# Side-chain substitutions in a nanobody against Imm1

Target, the immunity protein Imm1 from Actinopolyspora: MTTIDTATVLTVMFDQHRGSQYAYTPEETATLLDRVVTESTEGNRTTLVTVWDRPARSHHDEGEPQYPPAYLRVAVDPDTGWGAMTWIGTAEVLDTFNPHAPEDAPELVFACDGPDLLPASASLPQTDVRRALTEYTHTGTRPTTVQWQQGYLAL

Starting binder, a 123-residue nanobody: DVQLVESGGGLVQPGGSLRLSCAASGFTFSNYLMGWFRQAPGKEREFIGGINWGGGNTYYAVSVKGRFTISRDNSKNTLYLQMNSLRPEDTAVYYCAATNMVIFSFEAFYPYWGQGTLVTVSS

The predicted pose of the binder on its target:
Amino acid sequence: MTTIDTATVLTVMFDQHRGSQYAYTPEETATLLDRVVTESTEGNRTTLVTVWDRPARSHHDEGEPQYPPAYLRVAVDPDTGWGAMTWIGTAEVLDTFNPHAPEDAPELVFACDGPDLLPASASLPQTDVRRALTEYTHTGTRPTTVQWQQGYLAL
Amino acid sequence: DVQLVESGGGLVQPGGSLRLSCAASGFTFSNYLMGWFRQAPGKEREFIGGINWGGGNTYYAVSVKGRFTISRDNSKNTLYLQMNSLRPEDTAVYYCAATNMVIFSFEAFYPYWGQGTLVTVSS
């Protein structure tokens, strides 16, 4: 008899006004993560990413809403190869921290309209963002392959 | 069982002021982040601003910062939006929303919404 451990589900919201997208298999997960890292965030949208033991559902999804205890906000600029993330957990909001951020590192945009930019010190090379997201899909916990600082969006 | 009810909308001239209220019931109001959103005709709903549990931190969209003020009175289970220096582009249905998640501006993560109140700004 083969017993398969409960798999985690990757939930991604590319647009806060649209329903979620889900990945259940390793192949689906790799494809969906690639989209998270390579697709431009336009306007005031923030990509939300969560790994949970079930699909996360917002009021835009079918069924009763089910909100995860933690998730990542992901901002990427594929034209420059920079990204940044915010970890939103039960009692903490943390932005990524790049201790080696060059002077020209960008202040990436949140979907919070204009001046609510991530600090330049939060910006990481896209390869570091992809590595952290890949870790997250395996662990379901805050990535350890990047450093973190107190988030700019206070609770 | 959860209810949010907006009031105070109406017709106002450019440059005028309105104060919206949102009466909450069916949940422990002081445990929730509160947000104001609006939806203009033909547009998607947009975040206007939010306020934390105790009222000590507020956040505003760029389009309203300096003109709108959010406050809450936890003893009355009521959220407020003071709108000053109104412009025709502020014409919209205004919604209050509540969440127990730690994010202000992502409307998809607000499980509870009011029915909306119409604000019309016209000369």

The site on the target combined strand residues, including Met13, Leu48, Tyr71 and Ile88, with loops bearing polar side chains such as Gln16, His17, His59 and His60. The starting nanobody met this surface mainly through its third complementarity-determining region (CDR3), while CDR2 lay against target Leu153 and Leu155. Residues are numbered sequentially along each chain, without an antibody numbering scheme.

All structures and binding outcomes here were computed rather than measured.

## 1. Asn52 to Met

With Asn52 to Met in CDR2, predicted binding came out weaker than for the starting design, and the substitution was dropped. The asparagine had rested against target Leu155 and hydrogen-bonded to its backbone. A methionine side chain cannot donate such a bond, which may explain the loss, although its position could not be modelled reliably.

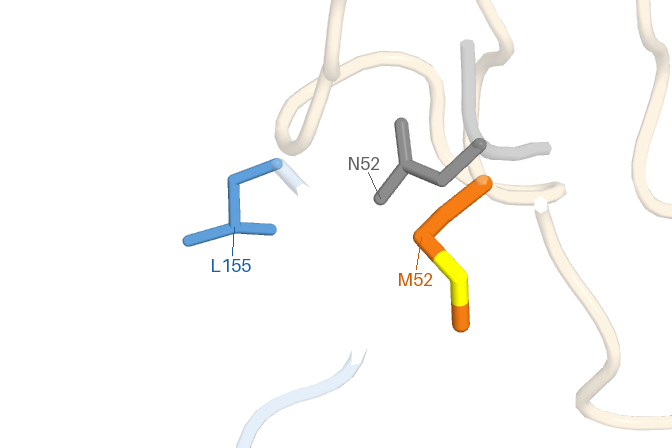
Binder Asn52 to Met beside target Leu155, with the old side chain in gray, the new one in orange and the target in blue. Only one of the repeated predictions is pictured each time, with dashes for its possible hydrogen bonds; only those that persist from model to model count as bonds in the text.

## 2. Phe106 to Ile

According to the structural model, Phe106 to Ile in CDR3 greatly increased binding, and the variant became the best design so far. Phenylalanine had touched target Met13, Gln16, Thr46 and Leu48, whereas isoleucine lay against Leu48 and Arg73.

Nearby, binder Ile103 moved from target Tyr71 to Ile88, binder Phe104 reached target Ala154, and binder Ala108 gained a backbone hydrogen bond to target Gln16. A smaller hydrophobic side chain may have let the whole loop settle better, outweighing a lost hydrogen bond between binder Glu44 and target His17.

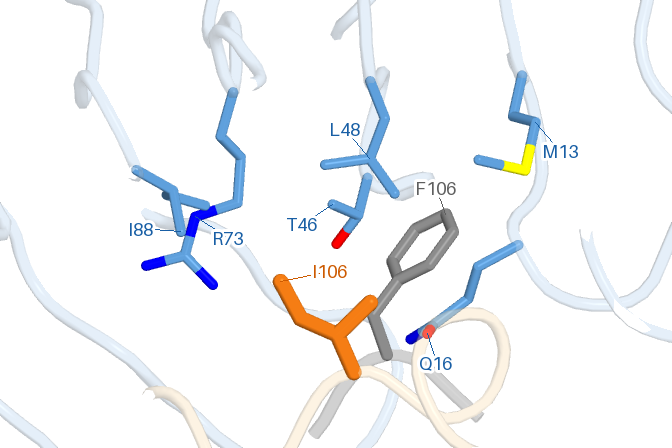
Binder Phe106 to Ile among target Met13, Gln16, Thr46, Leu48 and Arg73.

## 3. Ala108 to Pro

The variant with Ala108 to Pro in CDR3 had a lower predicted affinity than the best design so far and was set aside. Alanine had made backbone hydrogen bonds to target Gln16 and Tyr67. Proline touched target Met13 and Gln16 but made neither bond, and binder Ile106 lost contact with target Arg73. Proline lacks an amide hydrogen and restricts the backbone, and either property could have disturbed this loop.

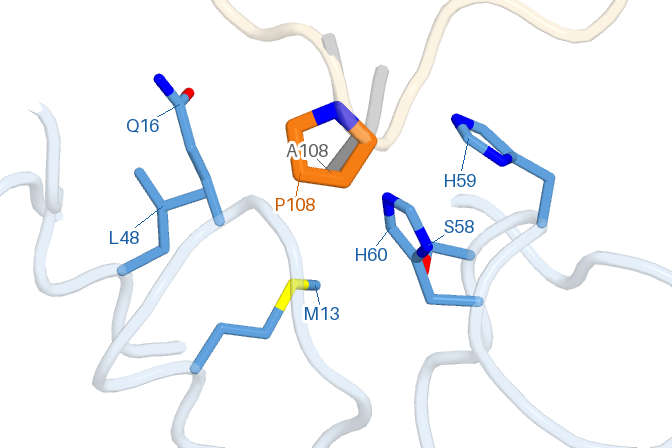
Binder Ala108 to Pro near target Met13, Gln16 and His59.

## 4. Tyr59 to Phe

The modelled complex with Tyr59 to Phe in CDR2 held together about as tightly as that of the best design so far, so tyrosine stayed. Removing the hydroxyl removed a hydrogen bond to target Asp116, and the ring lay against target Tyr152 instead. Either the bond was worth little or the new packing made up for it.

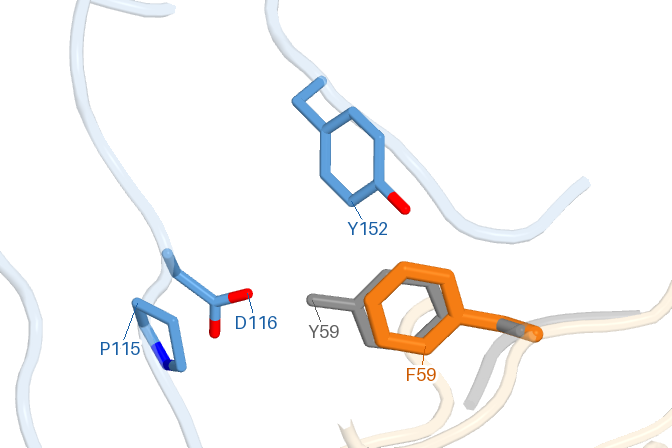
Binder Tyr59 to Phe with target Pro115, Asp116 and Tyr152.

## 5. Phe109 to Leu

Phe109 to Leu in CDR3 was predicted to strengthen the complex, and it was carried forward with Ile106. Leucine kept the contacts with target Leu48, Tyr71 and Ile88 while giving up Tyr67. Binder Met101 gained contacts with target Ala70, Ile88 and Gly89, although binder Phe104 and Glu107 lost some of theirs. The smaller side chain plausibly covered the hydrophobic strand surface while leaving room for another part of CDR3 to approach.

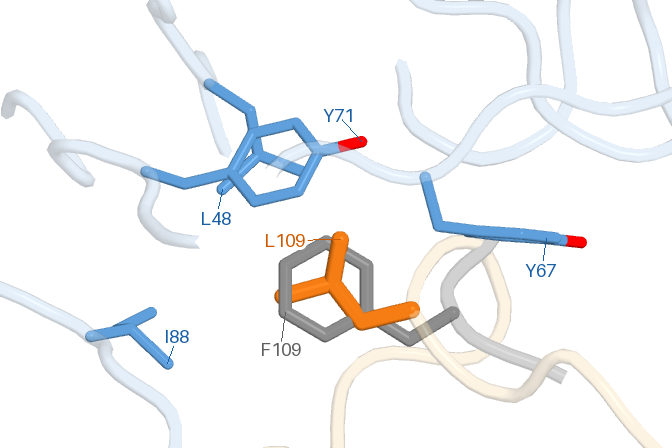
Binder Phe109 to Leu among target Leu48, Tyr67, Tyr71 and Ile88.

## 6. Ala108 to Pro beside Leu109

As a variant of the design now carrying Leu109, Ala108 to Pro was predicted to be an about equally effective binder, and it was not adopted. Both residues touched target Met13 and Gln16, but proline again lost the backbone hydrogen bond to Gln16. This time alanine had no bond to target Tyr67 to lose, which may have lowered the cost. The effect of a substitution can thus depend on its neighbours.

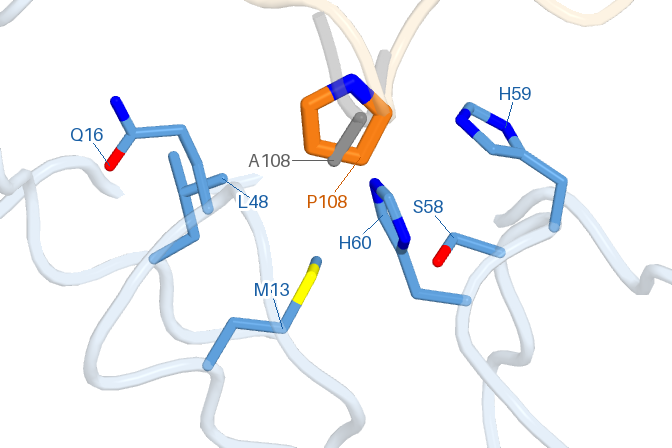
Binder Ala108 to Pro with target Met13, Gln16, Leu48 and His59.

## 7. Leu33 to Arg

With Leu33 to Arg in CDR1, computed binding came out far weaker than for the best design so far, and leucine was retained. Leucine had made no consistent target contact, whereas arginine reached target Leu155 and hydrogen-bonded to its backbone. However, hydrogen bonds from binder Arg45 to target His17 and from binder Tyr59 to target Pro115 disappeared. These changes hardly explain so large a loss, though placing a charge in hydrophobic surroundings may have contributed.

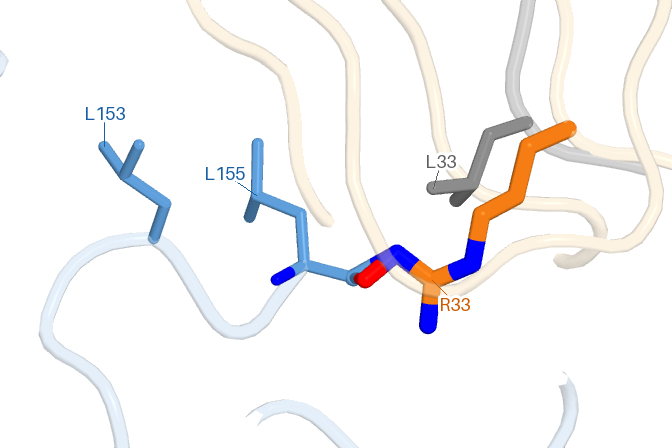
Binder Leu33 to Arg near target Leu153 and Leu155.

## 8. Glu107 to Arg

According to the structural model, Glu107 to Arg in CDR3 sharply decreased binding, so glutamate stayed. It had hydrogen-bonded to target His59 and His60. Arginine kept the backbone bond to target Gln16 but left those histidines for target His17, and binder Tyr59, Met101 and Ser105 also lost contacts. A carboxylate can accept hydrogen bonds from histidines, and the longer, positive side chain apparently could not fill that role.

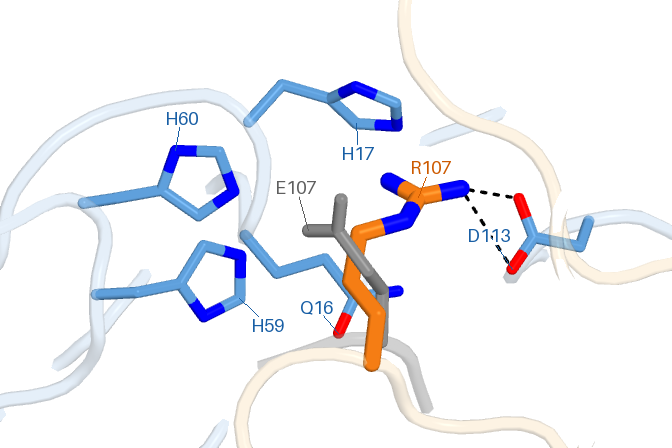
Binder Glu107 to Arg among target Gln16, His17, His59 and His60.

## 9. Met101 to His

The variant with Met101 to His in CDR3 had a lower modelled affinity than the best design so far and was discarded. Methionine had stretched across target Pro69, Ala70, Tyr71, Ile88 and Gly89. Histidine gained a hydrogen bond to the backbone of target Pro68, but its packing shrank to Tyr71 and Ile88. The new bond probably did not repay the lost nonpolar coverage.

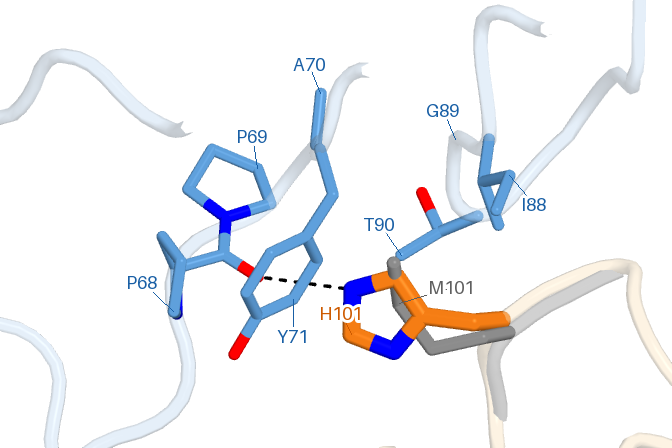
Binder Met101 to His with target Pro68, Pro69, Ala70, Tyr71 and Ile88.

## 10. Tyr59 to Trp

The complex with Tyr59 to Trp was predicted to be less tight than that of the best design so far, which remained unchanged. In that design, tyrosine lay against target Pro115 and hydrogen-bonded to its backbone and to target Asp116. Tryptophan only grazed these residues. Since phenylalanine had been tolerated earlier, a poor fit of the bulkier ring seemed a likelier cause than the missing hydroxyl alone.

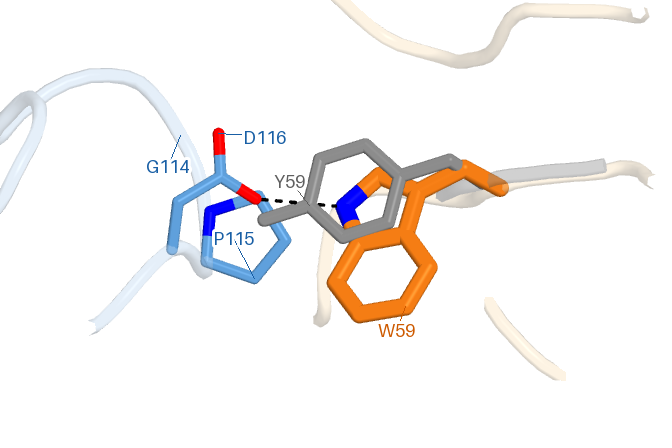
Binder Tyr59 to Trp beside target Gly114, Pro115 and Asp116.

## 11. Asn57 to Ile

Asn57 to Ile in CDR2 was predicted to leave the strength of the complex essentially unchanged, and it was not kept. Asparagine had touched target Leu155, while isoleucine touched target Leu153. Binder Tyr59 and Ser105 lost hydrogen bonds to target Pro115 and Asp116, respectively. Any benefit from the more hydrophobic side chain may have been cancelled by those losses.

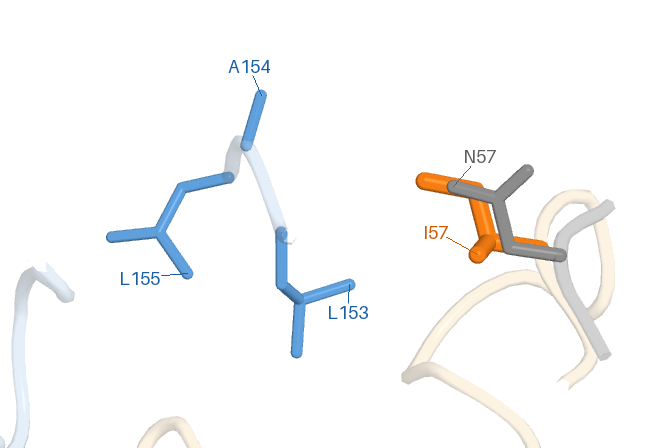
Binder Asn57 to Ile beside target Leu153, Ala154 and Leu155.

## 12. Met101 to Tyr

As a variant of the best design so far, Met101 to Tyr was a stronger predicted binder, and it joined Ile106 and Leu109. Tyrosine kept target Tyr71 and Ile88, exchanged Pro69, Ala70 and Gly89 for Tyr67 and Thr90, and hydrogen-bonded to the backbone of target Pro68. Binder Glu107 regained a backbone bond to target His59, while binder Tyr59 and Ser105 lost bonds.

Histidine had also bonded to target Pro68, so that bond alone could not explain the gain. Tyrosine probably benefited from combining it with broader packing.

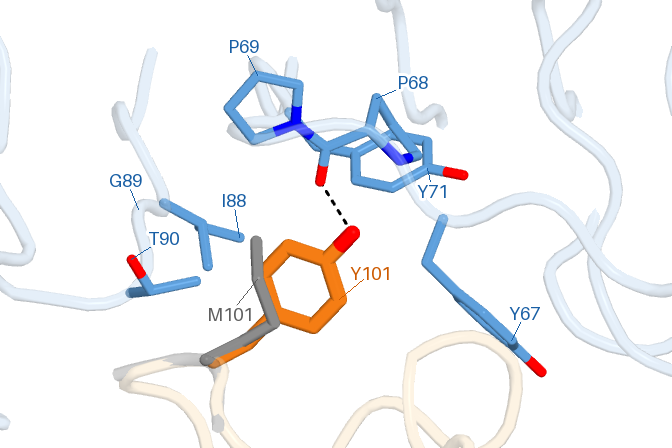
Binder Met101 to Tyr among target Tyr67, Pro68, Tyr71, Ile88 and Thr90.

## 13. Asn100 to Glu

With Asn100 to Glu in CDR3, predicted binding came out about equal to that of the best design so far, and asparagine stayed. Both side chains merely brushed target Gly89 and Thr90. Despite some rearranged hydrogen bonds elsewhere, this position seemed too peripheral for the added charge to matter.

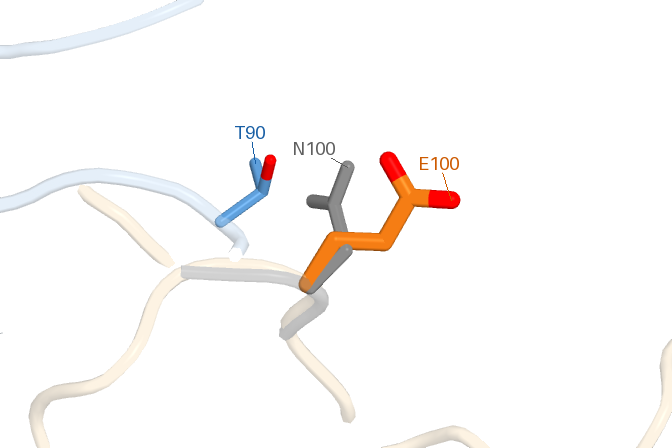
Binder Asn100 to Glu near target Thr90.

## 14. Tyr101 to Val

According to the structural model, Tyr101 to Val greatly decreased binding, and it was rejected. Valine scarcely reached target Ile88 and lost the rest of tyrosine's contacts. Neighbouring binder Val102 also lost its backbone hydrogen bond with target Gly89 and shifted from target Val93 to Leu153 and Ala154. This suggested that a longer side chain at position 101 helped hold the adjoining loop in place.

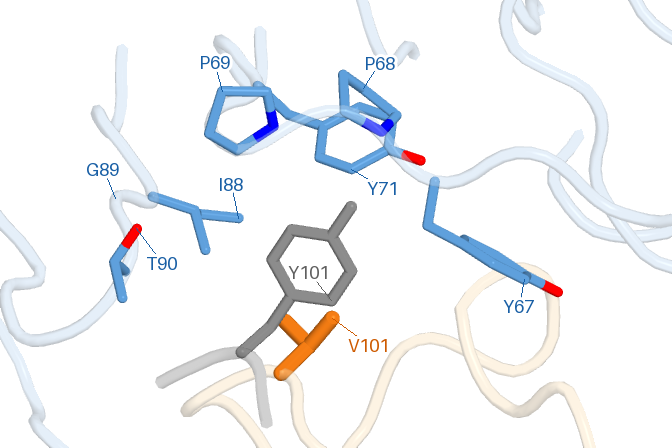
Binder Tyr101 to Val with target Tyr67, Tyr71, Ile88 and Gly89.

## 15. Tyr101 to Asp

The Tyr101 to Asp variant had a far lower predicted affinity than the best design so far, so tyrosine remained. No dependable placement emerged for aspartate, leaving its contacts unknown. A short, charged side chain would presumably be a poor replacement for a ring lying against target Tyr67, Tyr71 and Ile88.

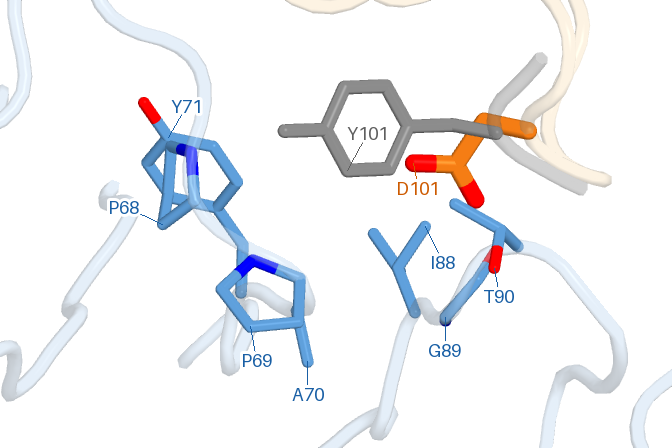
Binder Tyr101 to Asp, laid onto the earlier design's pose, with target Pro68, Tyr71, Ile88 and Thr90.

## The final design and what the predictions favor

The best design overall came from trial 12 and carried Met101 to Tyr, Phe106 to Ile and Phe109 to Leu. Its interface was modelled with confidence, and its predicted binding was far stronger than that of the starting nanobody.

Final sequence: DVQLVESGGGLVQPGGSLRLSCAASGFTFSNYLMGWFRQAPGKEREFIGGINWGGGNTYYAVSVKGRFTISRDNSKNTLYLQMNSLRPEDTAVYYCAATNYVIFSIEALYPYWGQGTLVTVSS

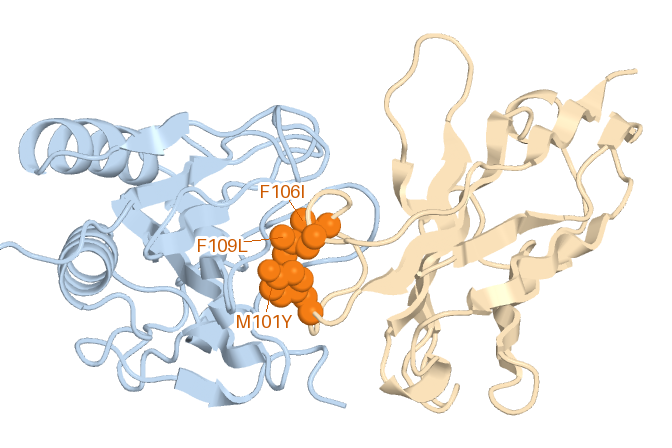
The whole final complex, with the target in pale blue, the binder in pale orange and the substituted side chains Tyr101, Ile106 and Leu109 as orange spheres.

The predictions favor an interface carried by CDR3. At binder positions 106 and 109, they prefer isoleucine and leucine, respectively, to phenylalanine against the strand surface around target Leu48. At binder position 101, they favor tyrosine, which can both cover target Tyr71 and Ile88 and hydrogen-bond to the nearby backbone. They also support keeping binder Glu107 facing target His59 and His60, Asn52 beside target Leu155, and a tyrosine-sized ring at binder position 59.

The binder substitutions they disfavor are histidine and especially valine or aspartate at 101, arginine at 33 or 107, methionine at 52 and tryptophan at 59. Proline at 108 was neutral at best, so alanine, with its backbone free to hydrogen-bond, remains the favored choice there.